Researcher: The target is an N-acetyltransferase from Marinicauda: MADETILTPQALTGPSTHLREVRLEDAAFLSKEAGHCDVARMCGSIPTPFHALSAEGYILCMRARARVRGDRLKVILDGDAAPAGIIGLHPRSDGAWELGYWLARSHWRQGHATRAAQLMLEEARTMGVSRLVANYLEDNPASGRVLEKLGFTPTGERNLAWSMGRLGKAWNRRLVLTL

The starting minibinder is: MKRRERLLIIFEGIKEVLEKGGLEDFAEEIEEDIEVIEQMPDDIDDKDYRKILSYAGRLIEELIEMGFSDENIEEVIEDYREAKEEFEEEEEEE

Here is the predicted structure of the unmutated complex.
Amino acid sequence: MADETILTPQALTGPSTHLREVRLEDAAFLSKEAGHCDVARMCGSIPTPFHALSAEGYILCMRARARVRGDRLKVILDGDAAPAGIIGLHPRSDGAWELGYWLARSHWRQGHATRAAQLMLEEARTMGVSRLVANYLEDNPASGRVLEKLGFTPTGERNLAWSMGRLGKAWNRRLVLTL
Amino acid sequence: MKRRERLLIIFEGIKEVLEKGGLEDFAEEIEEDIEVIEQMPDDIDDKDYRKILSYAGRLIEELIEMGFSDENIEEVIEDYREAKEEFEEEEEEE
């Protein structure tokens, strides 16, 4: 019987994921990556094309939401501190908070969405947030799977959304999480 | 008319078009922008105004691409044009 000594791999780490506040200089990243048709397909409200000046205006509004409404909007960074996407936590009128995110195509399927959402949920707990909602487009079940791994559960509700990449209306599925 | 008021008129118009189109979640995102603009100074500085006006213009172009009715969106387009022309005249004076 041949004994094969399998070297224990060094601790397997997925790509690191960090969050930081959004800055005006992120406009170039937004303009390039959020404006891509495959990304815009998954983001209802992001303009395409998204010129840098327009992206700066968007960022100004988002940063002001943090001061006025308490929103949290962060850049998702990879292990090299390169921008990978955006994640947000937004208060809603019914007292729940909405979690939403998108990733640049180059950073899909590397665990960044899950890790970024875990970090944002930790911040939500610190803020005293007790109820969260999230949505995913019905034809993007990968997004639903990320949310379910985080403990979100379907409500059975649907809501109408716009998808620029589809040039039309599409249906979201709503999920909830109690912290 | 002050810059903040110009922006409020434009963003309220965008929100109304979205609501009539049944895009309530998108309209609520625009309402969040309106809440922020309400807290800005009346006379927004040139750099910020240029950026936010550009963002508004991009949103209007997307409404057109979505195929909203010309009657519903033409008022928003005119409000945007007036704001942009006023700003360009102010820049020429500087």

Every structure and binding effect discussed here is computed rather than measured.

What do the binder mutations p.Leu23Asp, p.Asp25Thr, p.Glu35Val and p.Lys51Arg do?

Modeller: They are predicted to be harmless but bring no gain, so the starting design remains the reference, the best so far. Binder positions 25 and 35 lose their salt bridges to target Arg174 and Arg69, suggesting that neither is essential. Arg51, positive like lysine, keeps the bridge to target Glu56.

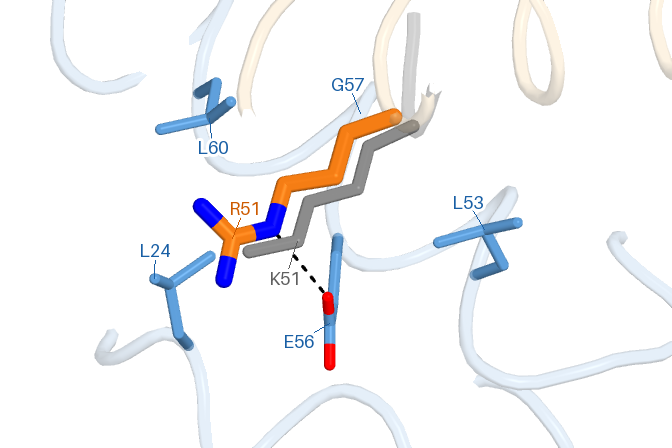
The p.Lys51Arg site near target Glu56 and Leu60, with the old side chain gray, the new one orange and target residues blue. In every panel, a dashed line is a polar contact in that particular model; only those that persist from model to model count as bonds in the text.

Researcher: What about p.Glu29Ala, p.Arg50Phe, p.Tyr55Gly and p.Glu62Val?

Modeller: That variant ranks far lower, and its position on the target is uncertain. In the reference, Tyr55 lies against target Ser54, Gly57, Tyr58 and Cys61, while Glu29 hydrogen-bonds to target Ser45. Glycine and alanine cannot supply those side-chain contacts, which may explain the drop.

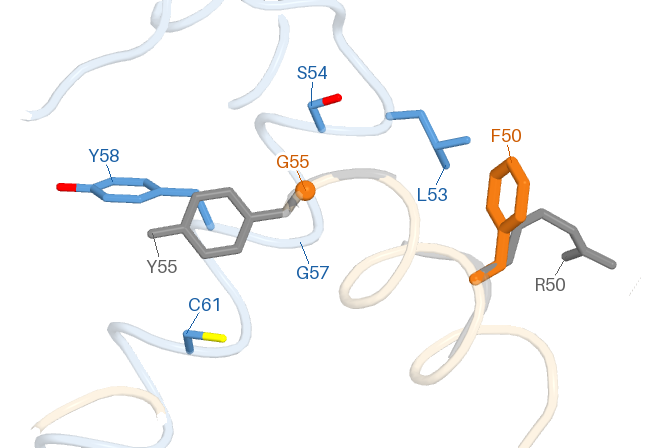
Mutations p.Tyr55Gly and p.Arg50Phe overlaid on the reference pose, near target Leu53, Gly57 and Tyr58.

Researcher: And p.Phe26Arg, p.Glu32Leu and p.Glu62Lys?

Modeller: This is expected to be a weaker binder. Leu32 still touches target Arg65 and Arg69 but loses glutamate's salt bridges to them. Arg26 replaces a ring resting on target Ser45 and brings positive charge near target Arg41. Lys62 gains backbone hydrogen bonds to target Thr48 and Met164, apparently too little compensation.

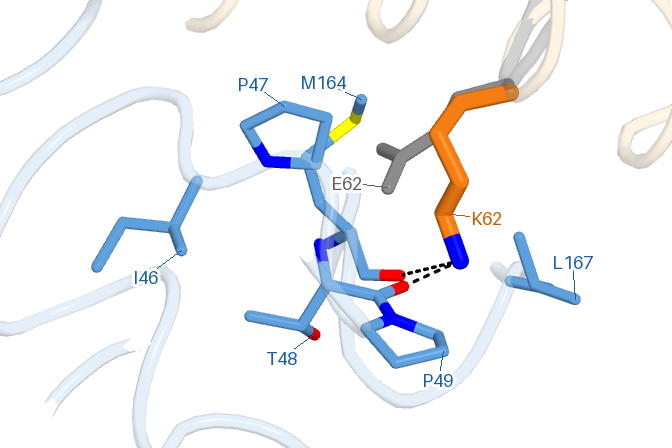
The p.Glu62Lys site beside target Pro47, Thr48, Met164 and Leu167.

Researcher: How do p.Glu29Gln, p.Tyr55Asn, p.Arg58Ile and p.Met66Val fare?

Modeller: They are predicted to be very harmful, leaving no reliable bound structure. The Tyr55 ring is gone, isoleucine cannot make Arg58's hydrogen bonds to the target backbone at Thr48 and Pro49, and valine may not reach target Trp162 as Met66 does. Any of these, or changing Glu29, could be responsible.

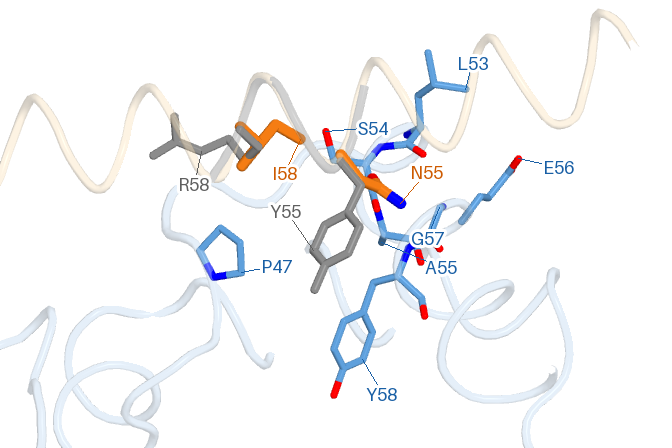
Mutations p.Tyr55Asn and p.Arg58Ile overlaid on the reference pose, near target Pro47, Ser54 and Tyr58.

Researcher: What happens with p.Glu29Tyr, p.Glu32Phe and p.Val36Leu?

Modeller: The design is predicted to bind much worse and cannot be placed with confidence. All three original residues contact target Arg65 from the binder's second helix. Removing acids while adding bulk beside that arginine probably spoils both charge pairing and fit.

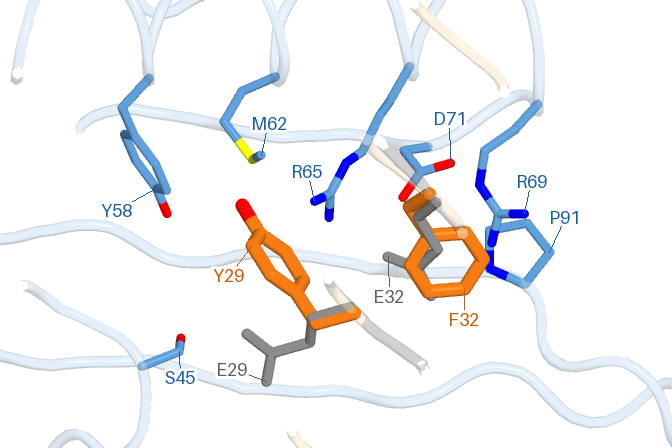
Mutations p.Glu29Tyr and p.Glu32Phe overlaid on the reference pose, near target Ser45, Arg65 and Arg69.

Researcher: What of p.Leu23Tyr, p.Glu32Asp and p.Ser54His?

Modeller: This round ranks about level, so the reference stays. Asp32 retains the salt bridges to target Arg65 and Arg69 and adds Arg92. Tyr23 extends leucine's contact with target Ala161 and Trp162 to Leu160, while His54 reaches target His51 but loses a hydrogen bond to the target's Ser54 backbone. New contacts need not improve a design.

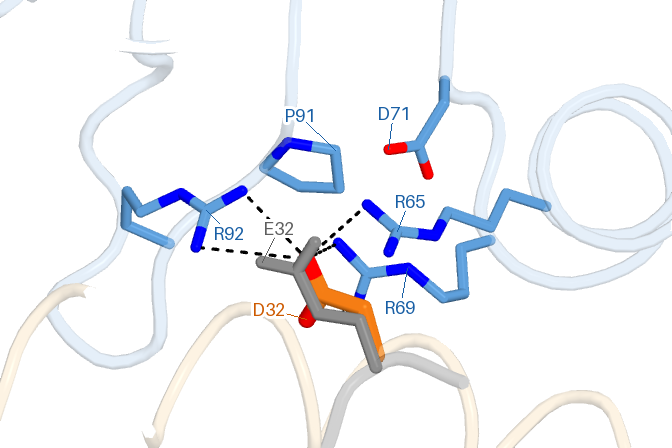
The p.Glu32Asp site among target Arg65, Arg69 and Arg92.

Researcher: How about p.Phe26Tyr, p.Lys51His, p.Arg58Lys and p.Glu62Arg?

Modeller: A much weaker binder is expected, with no dependable placement. Histidine, shorter and mostly neutral, probably loses Lys51's bridge to target Glu56. Lysine may not reproduce Arg58's hydrogen bonds, and Arg62 adds a long, positive side chain where glutamate meets nonpolar target Pro47 and Met164.

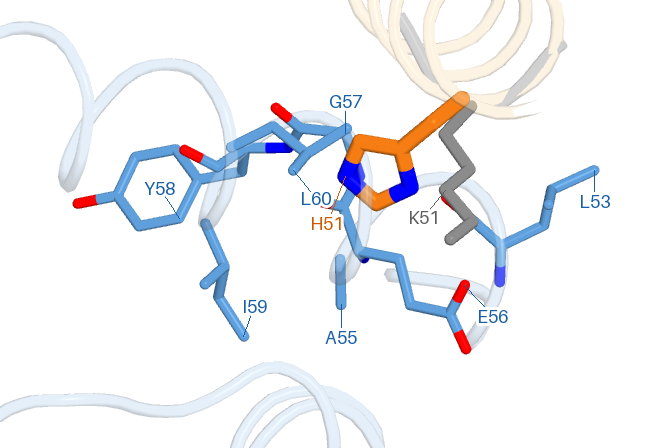
Mutation p.Lys51His overlaid on the reference pose, near target Leu53, Glu56 and Leu60.

Researcher: And p.Glu29His, p.Asp33Trp, p.Glu35Gln and p.Lys51His?

Modeller: Together they rank far lower, and the new contacts are unknown. The reference pairs Asp33 with target Arg65, Glu35 with target Arg69, and Lys51 with target Glu56. Removing those binder charges along with Glu29 plausibly costs too much electrostatic attraction.

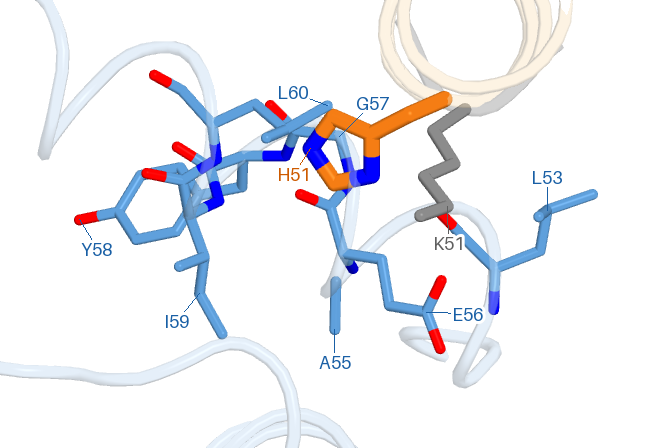
Mutation p.Lys51His superimposed on the reference pose, beside target Glu56, Gly57 and Leu60.

Researcher: What follows from p.Asp25Met, p.Glu29Trp and p.Lys51Asn?

Modeller: They are predicted to be strongly harmful, and the bound arrangement is unresolved. Methionine cannot replace Asp25's polar links to target Asn159 and Arg174, but those proved dispensable in the first round. Suspicion falls more on bulky Trp29 near target Ser45, or uncharged Asn51 opposite target Glu56.

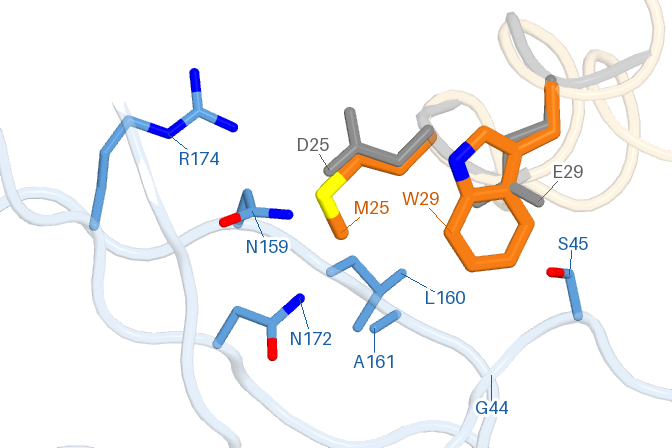
Mutations p.Glu29Trp and p.Asp25Met overlaid on the reference pose, near target Ser45, Asn159 and Arg174.

Researcher: What do p.Gly21Pro, p.Glu32Trp, p.Lys51Val and p.Arg58Thr do?

Modeller: Predicted binding is about unchanged, and none is kept. Pro21 loses glycine's backbone hydrogen bond to target Lys169. Trp32 gives up salt bridges but lies against target Arg65, Arg69 and His90; Val51 likewise loses its bridge but touches target Leu53, Glu56 and Gly57. Thr58 hydrogen-bonds to target Ser54 instead of Thr48 and Pro49. The replacement contacts may offset the losses.

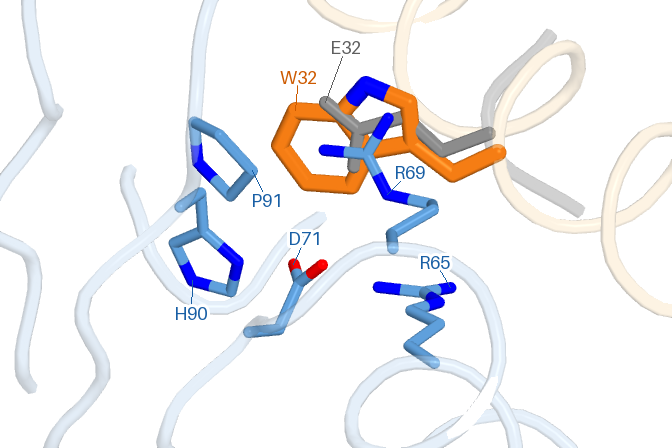
The p.Glu32Trp site beside target Arg65, Arg69 and His90.

Researcher: And p.Leu23Ala, p.Glu32Tyr and p.Glu35Gln?

Modeller: This variant ranks higher and becomes the reference, carrying all three forward. Tyr32 rests against target Arg65 and Arg69 without the old salt bridges; aromatic rings often suit arginine. Ala23 still touches target Trp162, while Gln35 only grazes target Val68 and Arg69. Elsewhere, Glu29 gains a bridge to target Arg65, Ile52 meets target Cys61, and Phe68 meets target Trp162. The benefit may lie in this rearrangement, and no single mutation can claim it.

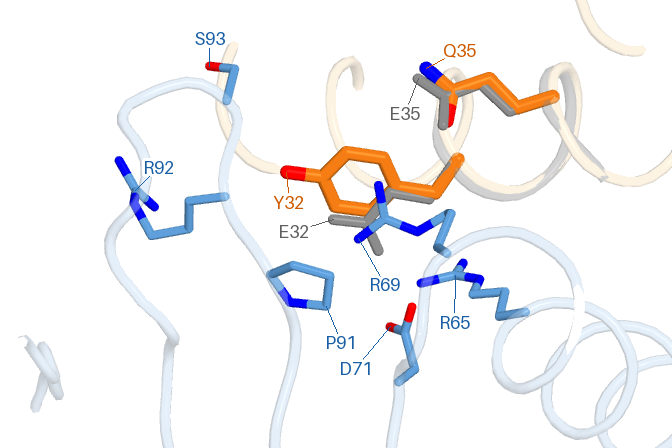
Mutations p.Glu32Tyr and p.Glu35Gln near target Arg65, Arg69 and Ser93.

Researcher: From there, what about p.Val36Ile, p.Lys51Glu, p.Glu65Leu and p.Met66Leu?

Modeller: The result is predicted to bind far worse, without a trustworthy pose. Glu51 would face target Glu56, likely turning attraction into repulsion. Ile36 may also crowd target Ala64 and Arg65, and Leu66 may fit target Trp162 less well than methionine.

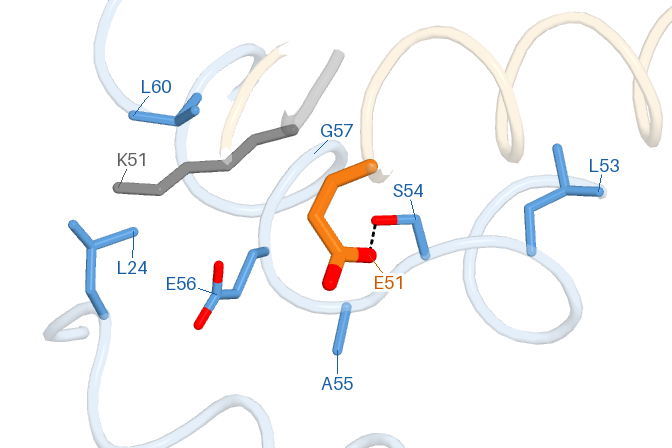
Mutation p.Lys51Glu overlaid on the reference pose, near target Leu53, Glu56 and Leu60.

Researcher: How do p.Gly21Ile, p.Val36Ala, p.Glu62Ile and p.Asp70Tyr fare?

Modeller: They are predicted to be helpful, and all four enter the new reference. Ile62 loses a hydrogen bond to target Thr48 but stays against target Pro47 and Met164, whose nonpolar surfaces may prefer it to an acid. The Ile21 backbone hydrogen-bonds to target Trp162, which glycine only brushes. Ala36 keeps valine's contacts with target Ala64 and Arg65, and position 70 makes no lasting contact either way. Their individual contributions cannot be separated.

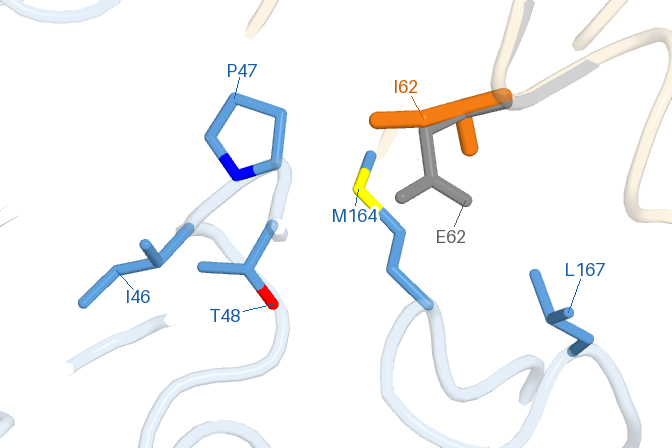
The p.Glu62Ile site beside target Pro47, Met164 and Leu167.

Researcher: What happens with p.Phe26Gln, p.Lys51Arg and p.Tyr55Phe?

Modeller: The ranking hardly moves, so the reference stands. Phe55 keeps tyrosine's contacts and adds target Phe50, suggesting that the ring matters more than the hydroxyl. Gln26 exchanges some packing for hydrogen bonds to the target backbone at Gly44 and Trp162. Arg51 forms a bridge to target Glu56 that lysine lacks in this reference.

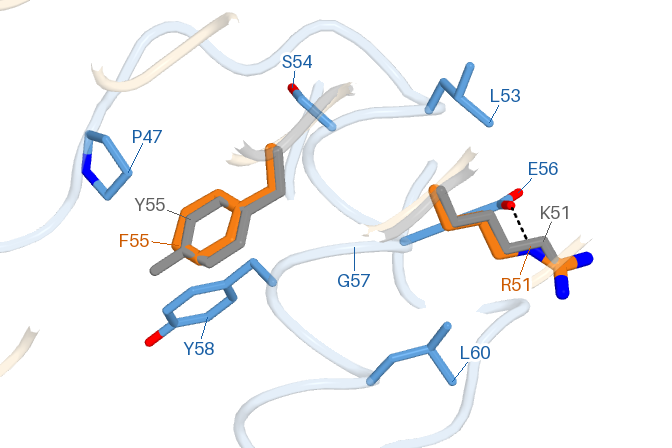
Mutations p.Tyr55Phe and p.Lys51Arg near target Pro47, Glu56, Tyr58 and Leu60.

Researcher: And p.Phe26Gln, p.Gln35Glu, p.Lys51Arg and p.Tyr80Lys?

Modeller: These are predicted to be harmless, though no better, and are not carried forward. Gln26 and Arg51 repeat their polar contacts from the previous round. Glu35 turns a hydrogen bond to target Arg69 into a salt bridge, and position 80 has no consistent target contact. Extra charge pairing brings no evident net benefit.

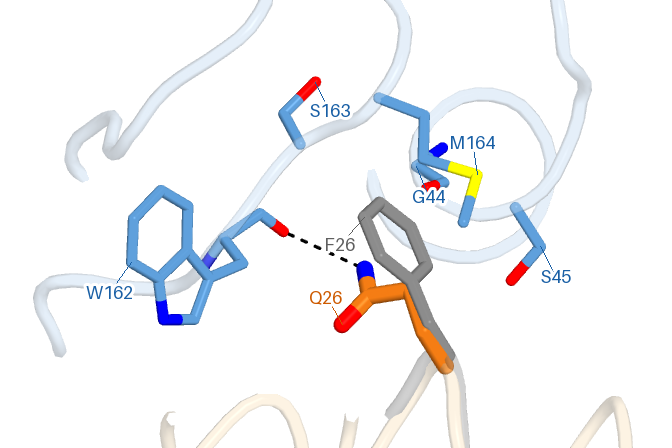
The p.Phe26Gln site beside target Gly44, Trp162 and Met164.

Researcher: Which design is best overall?

Modeller: The one from round thirteen, which ranks far higher than the start. It carries p.Gly21Ile, p.Leu23Ala, p.Glu32Tyr, p.Glu35Gln, p.Val36Ala, p.Glu62Ile and p.Asp70Tyr.

Its sequence is: MKRRERLLIIFEGIKEVLEKIGAEDFAEEIEYDIQAIEQMPDDIDDKDYRKILSYAGRLIEILIEMGFSYENIEEVIEDYREAKEEFEEEEEEE

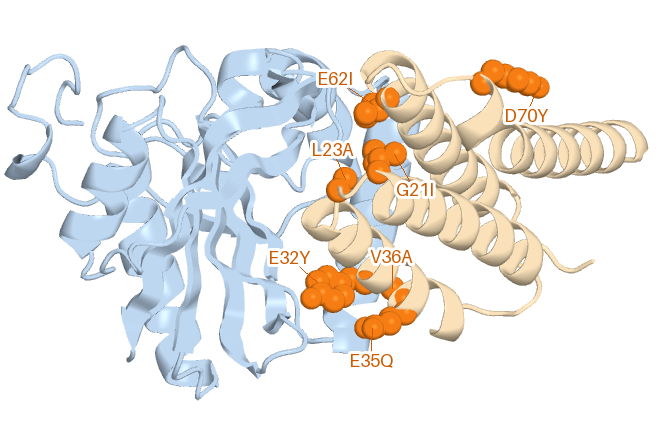
The whole final complex, with the target pale blue, the binder pale orange and side chains differing from the start as orange spheres.

Researcher: What does this target want from a binder?

Modeller: The predictions favor an interface carried by the binder's second and third helices, although mutations always come in groups, so each preference is an inference.

On the second helix, they favor acids at 29 and 33 facing target Arg65; every variant replacing Glu29 ranks far lower. Tyrosine suits position 32 against target Arg65 and Arg69, with aspartate or tryptophan tolerated. Small alanine suits 36, whereas leucine and isoleucine appear only in much lower-ranked variants.

On the third helix, they favor an aromatic ring at 55 against target Gly57, Tyr58 and Cys61, and isoleucine at 62 against target Pro47 and Met164, though valine there does not rescue a variant lacking Glu29 and Tyr55. Position 51 accepts lysine, arginine or valine, and 58 arginine or threonine. Around target Trp162, they favor keeping Met66, with phenylalanine or glutamine at 26.

The predictions argue against replacing Glu29, removing the ring at 55, placing positive charge at 62, and setting like charges together, as with Arg26 near target Arg41 or Glu51 opposite target Glu56.